# Nanobody substitutions at the surface of a dTTP/UTP pyrophosphatase

The target is a dTTP/UTP pyrophosphatase from Clostridiaceae.

Target sequence: MRFVLASASARRQELLQRMNIPYEIIVSDFDEDSVSFEGNPSDYVKELAMEKANSVSETLSGDSLVIGADTIVYANGQILGKPKNRQDAKRMMKLLQGTDHYVYSGVALIHPARNLKTAFSVVTTVSFSKMDDNEIEFYLTRDEWQDKAGAYGIQGAAGIYIRGIHGDYYNVMGLPLQELYTRLREYSYIM

Starting nanobody, numbered sequentially along the chain: QVQLVESGGGLVQPGGSLRLSCAASGFTISTTPMGWYRQAPGKQRELVARFLSGIRANYADSVKGRFTISGDNAKNTVYLQMNSLKPEDTAVYYCNAVYIVGTDGPKPEHYWGQGTQVTVSS

A model of the two together, with the target as the first chain:
């Protein structure tokens, strides 16, 4: 059998490499906009992770464990996915500055040969310092916000505005490594 | 429906060798984590070796370099080759499979064979 990551995210690829397991990357073509938010961030990211993993798993003819993932920023009762454009990124940064918000990731595991089809979620609290409009505009002149939920990445330039976190740091980067490792061990995929 | 049947145990002198077999039915070993555990009198059952086909095997420190776990997918059988046997290897050896049960909150379940006695004695 083999491990497959159903994600184009460079951050998730970098993080998964830390488990020191061979894996392949097969990018999901699932339309994320086809899933509506029903009021629960945990359920939403689990559903998106599951749909991405399932769309890849259905294309495979070999024995594979497919890992799907999705990450959102939940702030002031709103779900912040990847920004659609620069104006959307500015809106997101204005919502996040000067307050706490929550980063939810969903991870799905699909292994048909073992009848495994499950998802879990992890939440991390992130505390932003205040940012005035000039600070937001300066941040947005960089290219790092485009592929990140909430228009920021904790590992990048946005780090100067983050006062602290409570929870898994790698979850904020897009993959909750500790919980994923625990689940893979529990199911005996790793030792 | 799932069955694990161990064989190949017996009495052997120190330094000798044995090969244990675990014939599996009701599932395919190629997609299921398989292992060998042992239980000596008065002691808790302990992991000896574990593998999943296509993934590197893992061994207890006390048997590393002496024992080898392997599988034959065509025969649906798992083996434990035990070399350089010592009196402290005396135990009942159990074959193990880790199955996933349930669709809502799936959990691992361990299935065990009946065990086979290995006695290492002069």
């Amino acid at each position: 059998m083999r491990f497959v990551l159903a994600s184009a995210s460079a951050r998730r690829q970098e993080l998964l490499q830390r488990m020191n397991i061979p894996y392949e990357i097969i990018v999901s073509d699932f339309d994320e906009d086809s899933v509506s938010f029903e009021g629960n961030p945990s359920d939403y990211v689990k559903e998106l992770a599951m749909e991405k993993a399932n769309s890849v798993s259905e294309t495979l003819s070999g024995d594979s464990l497919v890992i799907g993932a999705d990450t959102i920023v939940y702030a002031n009762g709103q779900i912040l996915g990847k920004p659609k454009n620069r104006q959307d990124a500015k809106r997101m940064m204005k919502l996040l500055q000067g307050t706490d918000h929550y980063v939810y990731s969903g991870v799905a595991l699909i292994h048909p040969a073992r009848n495994l089809k499950t998802a879990f979620s992890v939440v991390t609290t992130v505390s932003f310092s205040k940012m005035d409009d000039n600070e937001i505009e300066f941040y947005l002149t960089r290219d790092e916000w485009q592929d990140k939920a909430g228009a920021y990445g904790i590992q990048g330039a946005a780090g100067i505005y983050i006062r602290g976190i409570h929870g898994d740091y790698y979850n904020v980067m897009g993959l909750p490594l500790q919980e994923l490792y625990t689940r893979l061990r529990e199911y005996s995929y790793i030792m | 429906q799932v069955q694990l049947v161990e064989s190949g145990g017996g009495l052997v002198q120190p330094g000798g060798s044995l090969r244990l077999s675990c014939a599996a039915s009701g599932f395919t070993i190629s997609t299921t984590p398989m292992g060998w555990y042992r239980q000596a009198p008065g002691k808790q059952r302990e992991l000896v070796a574990r593998f999943l086909s296509g993934i590197r095997a893992n061994y207890a420190d006390s048997v590393k370099g002496r024992f080898t776990i392997s599988g034959d997918n065509a025969k649906n059988t798992v083996y434990l080759q035990m070399n350089s046997l010592k009196p402290e290897d005396t135990a009942v050896y159990y074959c193990n499979a880790v199955y996933i049960v349930g669709t809502d909150g799936p959990k691992p379940e361990h299935y065990w064979g009946q065990g086979t006695q290995v006695t290492v004695s002069s």

All structures and effects described here are computed, and none has been confirmed by experiment.

## CDR1 and the CDR3 prolines

Here T31R/P106L is predicted to lower binding sharply against the reference, the best design so far and initially the starting nanobody. In the reference, T31 of CDR1 rests against target A113, while P106 of CDR3 lies on target strand residues L116 and T118 and hydrogen bonds through its backbone to target Y187. The candidate has no reliable placement. Arginine may be repelled by nearby target R114, or leucine may loosen a loop that proline holds in shape.

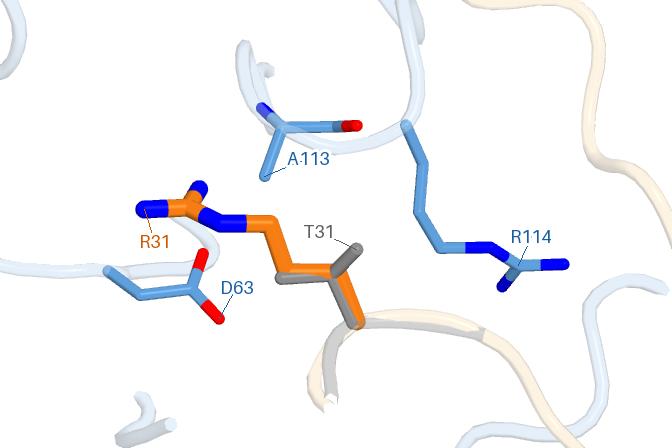
T31R is overlaid on the reference pose near target D63, A113 and R114, with the old side chain gray, the new one orange and target residues blue. Dashes in these pictures mark polar contacts in a single prediction; the text goes by what most predictions agree on, which may be fewer bonds.

Relative to the reference, T31Q/P33Y/P108H greatly weakens the predicted association. Besides lengthening residue 31, it replaces P33 of CDR1, which meets target R114 and S188, and P108 of CDR3, which meets target helix residues E186 and Y187. No convincing complex forms, perhaps because these sites cannot accommodate larger side chains.

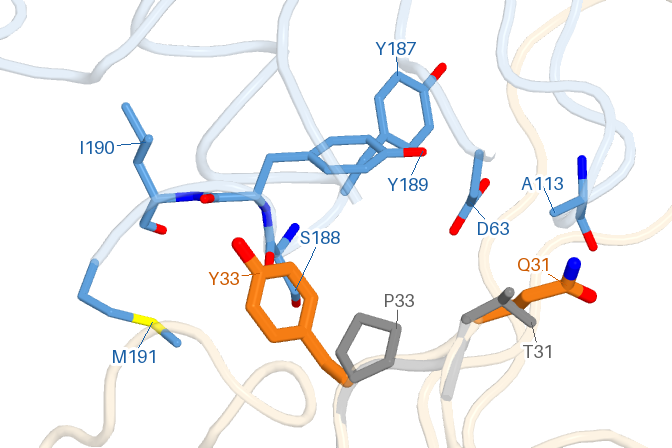
P33Y and T31Q are overlaid on the reference pose beside target D63, A113 and Y187 through M191.

## CDR2 and the target's termini

Put simply, R50V/S53Y/I100Y is expected to make the binder stick far less tightly. In CDR2, R50 originally lies along the target's C-terminal M191, and S53 grazes target M1. I100 of CDR3 sits against target R114 and Y187. The candidate's position is uncertain, but valine lacks arginine's reach and either tyrosine could crowd its surroundings.

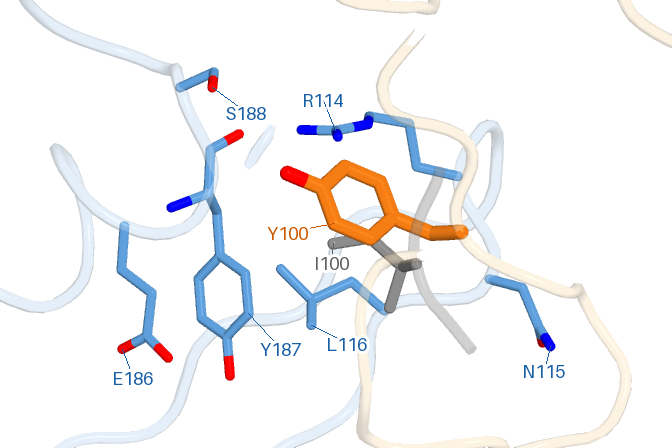
I100Y is overlaid on the reference pose among target R114, L116, Y187 and S188.

Here I55E/I100V lowers predicted binding severely and leaves no dependable pose. I55 of CDR2 normally covers target M1 and F3, a nonpolar patch where burying glutamate would probably be costly. Valine also trims the side chain at 100, so the loss cannot be assigned to glutamate alone.

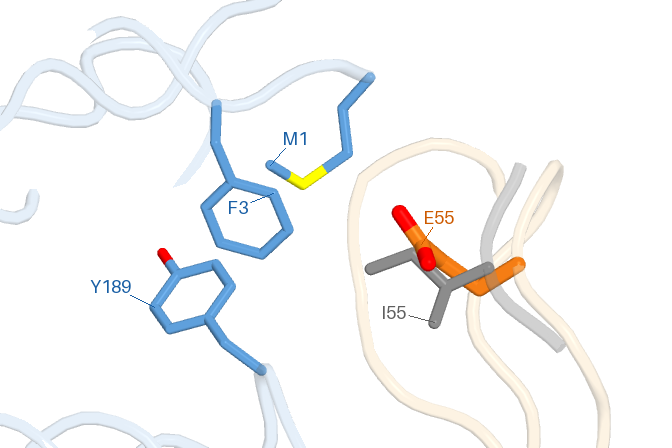
I55E is overlaid on the reference pose next to target M1, F3 and Y189.

Relative to the reference, L52F/N58D leaves the computed association essentially unaltered. In CDR2, F52 retains leucine's contacts with target M1 and Y189 and also reaches target R114, while D58 meets target M191 as asparagine did. Binder I55 gains contact with target Y189. The extra contacts bring no clear advantage, and the pair is not carried forward.

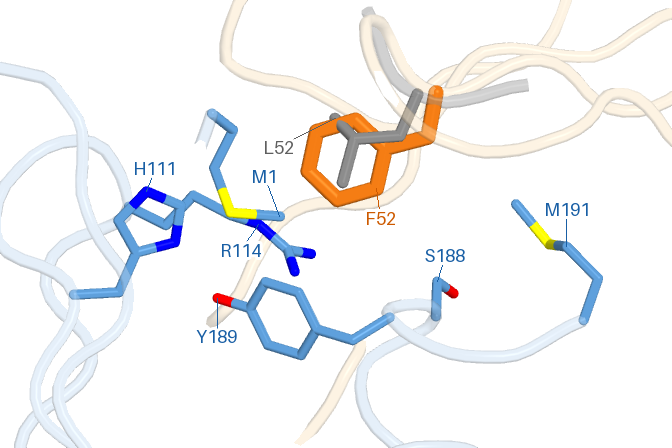
L52F is shown among target M1, H111, R114, Y189 and M191.

## Binder positions 33 and 100 and their neighbours

Put simply, P33G/I100L should, by prediction, make the binder stick much less tightly. Both original residues adjoin target R114, with P33 also against target S188 and I100 against target Y187. Glycine removes a rigid ring and leucine moves a branch point, so flexibility and shape change together. The resulting placement is too uncertain to show which matters.

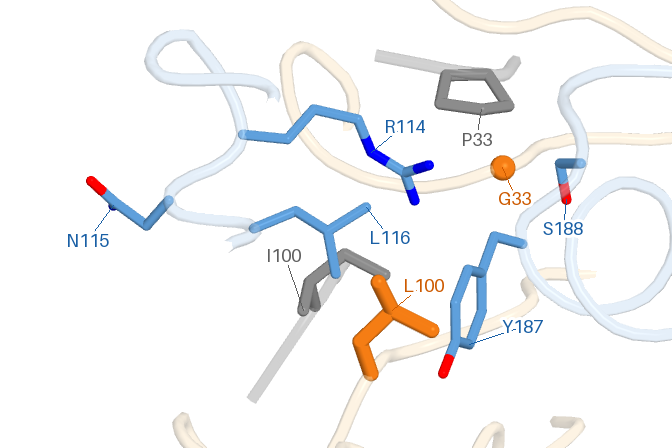
I100L and P33G are shown with target R114, L116, Y187 and S188.

Here T31D/P33L/N58S greatly lowers modelled binding, again without a trustworthy complex. The substitutions put a charge beside target A113, enlarge the residue facing target R114 and S188, and shorten the one touching target M191. Aspartate might complement target R114, but it could equally be repelled by target D63.

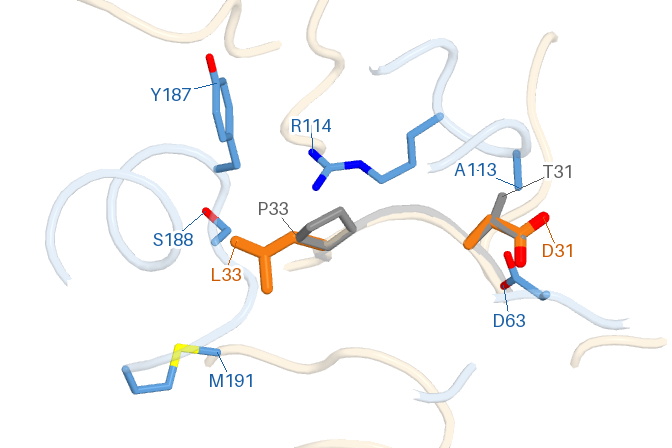
T31D and P33L are overlaid on the reference pose near target D63, A113, R114 and S188.

Relative to the reference, Y99H/I100L scarcely alters the predicted association. H99 of CDR3, like the tyrosine before it, only brushes target R114. L100 keeps target R114 and Y187 and adds L116, but binder P106 loses its backbone hydrogen bond to target Y187, and binder P108 loses contact with the same residue. Gains and losses may cancel, and the reference stands. Leucine at 100 thus appears tolerable, which suggests that the earlier P33G/I100L loss depends on the glycine or on the combination.

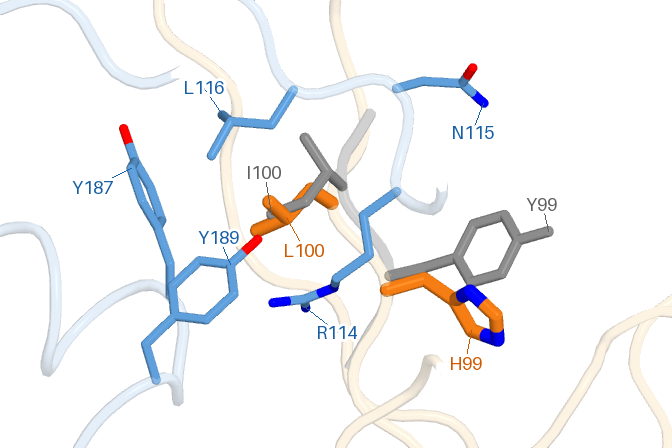
I100L and Y99H are shown beside target R114, L116 and Y187.

Put simply, P33G/R50Y/S53R is predicted to make the binder stick far less tightly. It removes the proline against target R114 and S188, puts a stiff ring in place of the flexible arginine on target M191, and brings a long cation near target M1. No credible pose emerges. As with the earlier R50V candidate, positions 50 and 53 change together and cannot be judged separately.

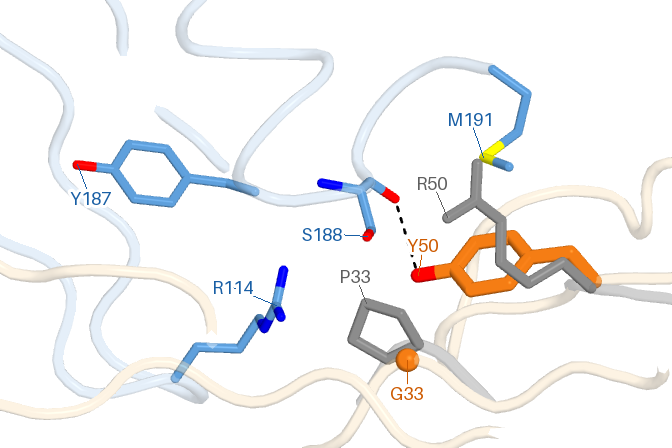
R50Y and P33G are shown with target R114, Y187, S188 and M191.

## Around binder positions 52 and 58

Here L52N/I55V lowers predicted binding, clearly but not drastically. N52 keeps target Y189 and forms a hydrogen bond to the backbone of target S188, but gives up target M1. The shorter V55 loses target F3 and only skims M1. A plausible reading is that the new polar bond does not repay the lost hydrophobic coverage.

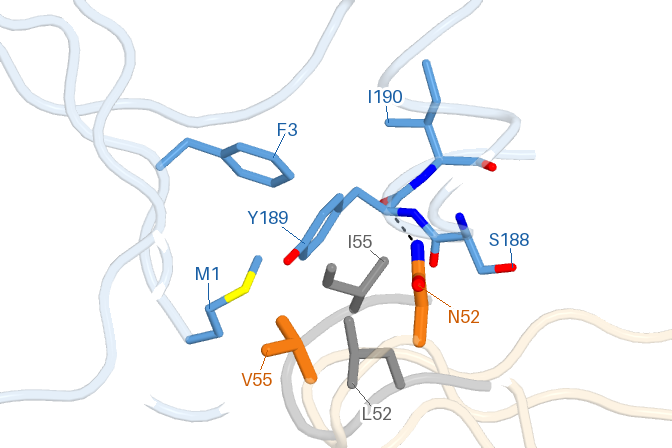
L52N and I55V are shown near target M1, F3, S188 and Y189.

Relative to the reference, P33A/N58K markedly weakens the modelled association, and the binder cannot be placed with confidence. Alanine offers target R114 and S188 less surface than proline, while lysine puts a long, positive side chain by target M191. With binder R50 also meeting that residue, repulsion within the binder is one possibility.

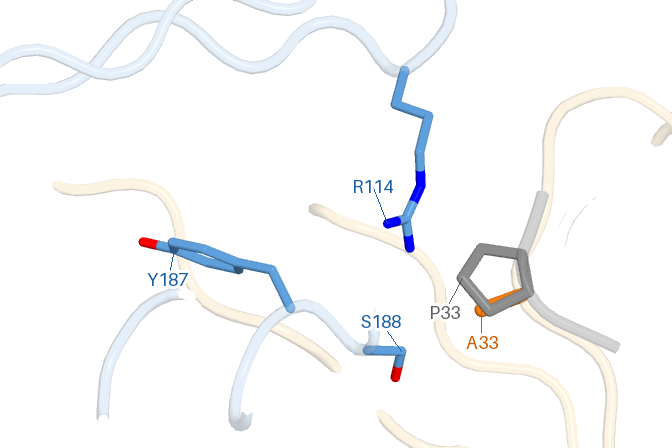
P33A is shown beside target R114, Y187 and S188.

Put simply, L52H/V98D/I100Y is expected to make the binder stick much less tightly. Histidine makes the contact with target M1 and Y189 more polar, and tyrosine again enlarges position 100. V98 of CDR3 hydrogen bonds to target R114 through its backbone, an interaction that aspartate might disturb by changing the local conformation. The pose is too doubtful to test this idea.

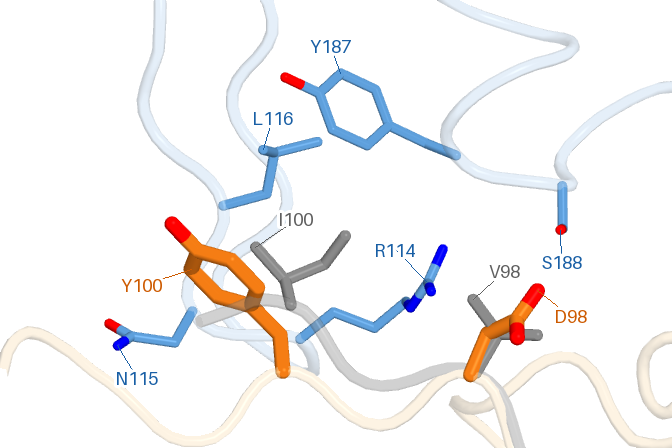
I100Y and V98D are overlaid on the reference pose by target R114, L116, Y187 and S188.

Here P33A/L52I/N58L lowers computed binding steeply, with no settled arrangement of the chains. Isoleucine reshapes the contact with target M1 and Y189, and leucine replaces the amide beside target M191. P33A recurs from an earlier loss, making it a suspect, although it is never tested alone.

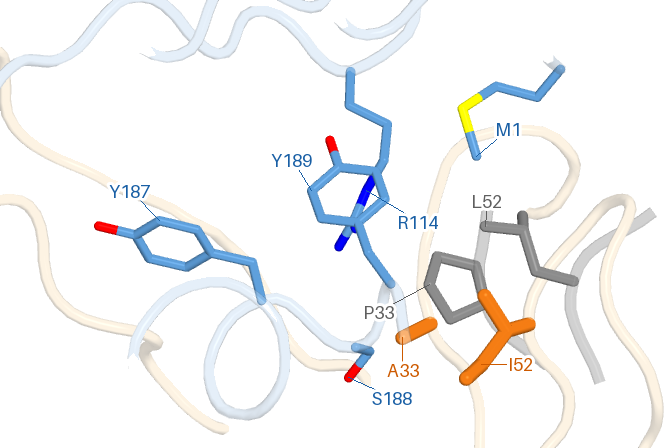
L52I and P33A are shown with target M1, R114, S188 and Y189.

## The CDR3 flanks and the CDR2 loop

Relative to the reference, Y99R/K107R strengthens the predicted association and becomes the new reference. Both CDR3 positions are peripheral before and after substitution, with residue 99 just reaching target R114 and residue 107 just reaching target Y187. The contacts do not explain the gain.

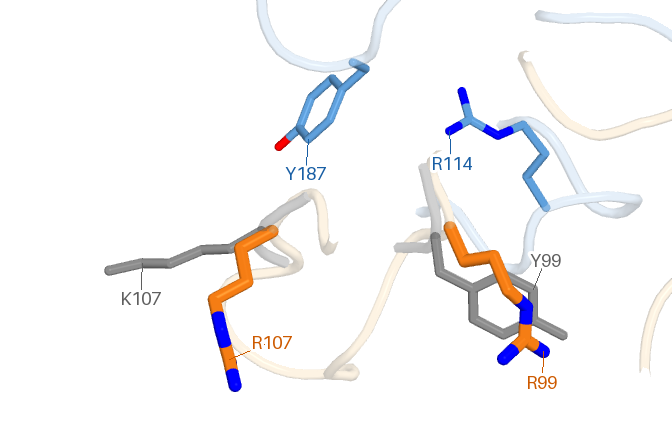
Y99R and K107R are shown near target R114 and Y187.

Put simply, I55F/R56M is predicted to make this binder stick more tightly, and it is carried forward alongside Y99R/K107R. F55 retains target M1 and F3 and extends to I21. M56 lightly touches target I21 and P22, where arginine had no consistent partner. A backbone hydrogen bond with target M1 passes from binder S53 to G54. Broader nonpolar coverage may account for the gain, consistent with the losses in candidates carrying valine or glutamate at 55.

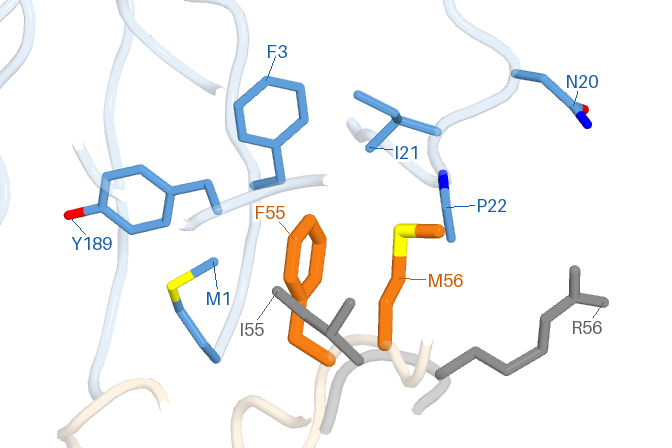
I55F and R56M are shown among target M1, F3, I21, P22 and Y189.

Here R50N/F55Y/V98F sharply lowers predicted binding, so the reference is retained. In that reference, R50 lies against target S188 and M191, F55 against target M1, F3 and I21, and V98 against target S188 while bonding to R114. The candidate yields no reliable complex. Shortening residue 50, adding a hydroxyl to a nonpolar patch or crowding position 98 could each contribute.

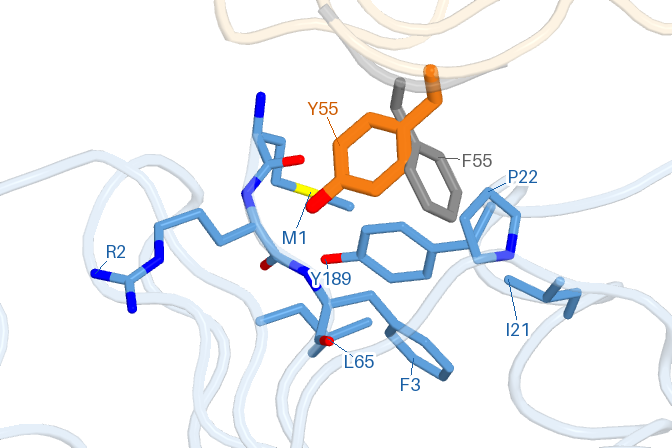
F55Y is overlaid on the reference pose near target M1, F3, I21, L65 and Y189.

Relative to the reference, P33G/N58D/Y59R strengthens the predicted association and is adopted. G33 makes only slight contact with target R114 and S188, but binder T31 gains a backbone hydrogen bond to R114 and binder L52 now reaches it too. D58 stays against target M191, which R59 of CDR2 grazes where tyrosine made no steady contact. Binder L52, G54 and F55 release target M1, and G54 bonds instead to target R2. Removing proline may allow this reseating, but the earlier P33G candidates fared badly, so any benefit probably depends on the surrounding substitutions.

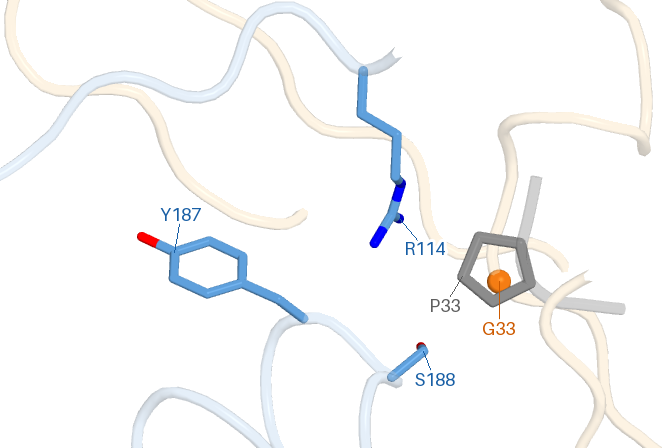
P33G is shown beside target R114, Y187 and S188.

## What the target wants from a binder

The best design carries P33G/I55F/R56M/N58D/Y59R/Y99R/K107R. It has a confidently modelled interface and is predicted to bind far better than the starting nanobody.

Final sequence: QVQLVESGGGLVQPGGSLRLSCAASGFTISTTGMGWYRQAPGKQRELVARFLSGFMADRADSVKGRFTISGDNAKNTVYLQMNSLKPEDTAVYYCNAVRIVGTDGPRPEHYWGQGTQVTVSS

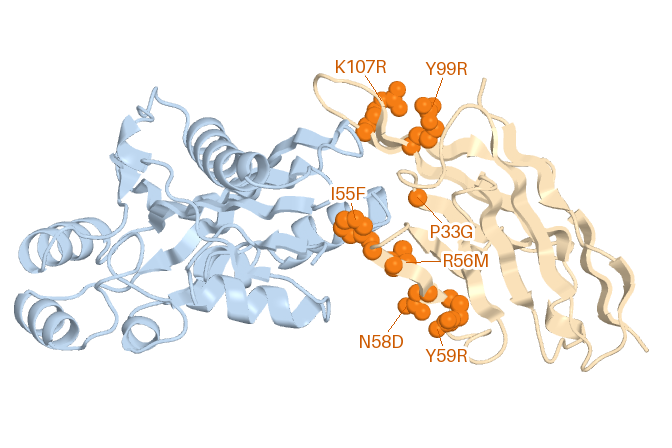
The final complex is shown with the target pale blue, the binder pale orange and the side chains that differ from the start as orange spheres.

The predictions favor hydrophobic side chains in CDR2. In the final complex, F55 contacts target R2, F3, S64, L65, H111 and Y189, M56 lies along target Y189 through M191, and L52 spans target R114 and Y189. The target's tail is also met by framework L47, by D58 and by the long R50, which hydrogen bonds to target S188.

Around target R114, the predictions favor keeping T31 and V98, whose backbones bond to it, with an aliphatic residue at 100 and proline or, in the final context, glycine at 33. P106 and P108 preserve the fit of CDR3 against target L116, T118, E186 and Y187. Arginines at 99 and 107 are favored as a pair, for reasons that remain unclear.

The predictions argue against smaller or more polar residues at 55, bulky ones at 33 and 98, tyrosine at 100, and replacing T31, R50 or the CDR3 prolines. Because every candidate combines substitutions, these cautions apply more firmly to the combinations than to any single residue.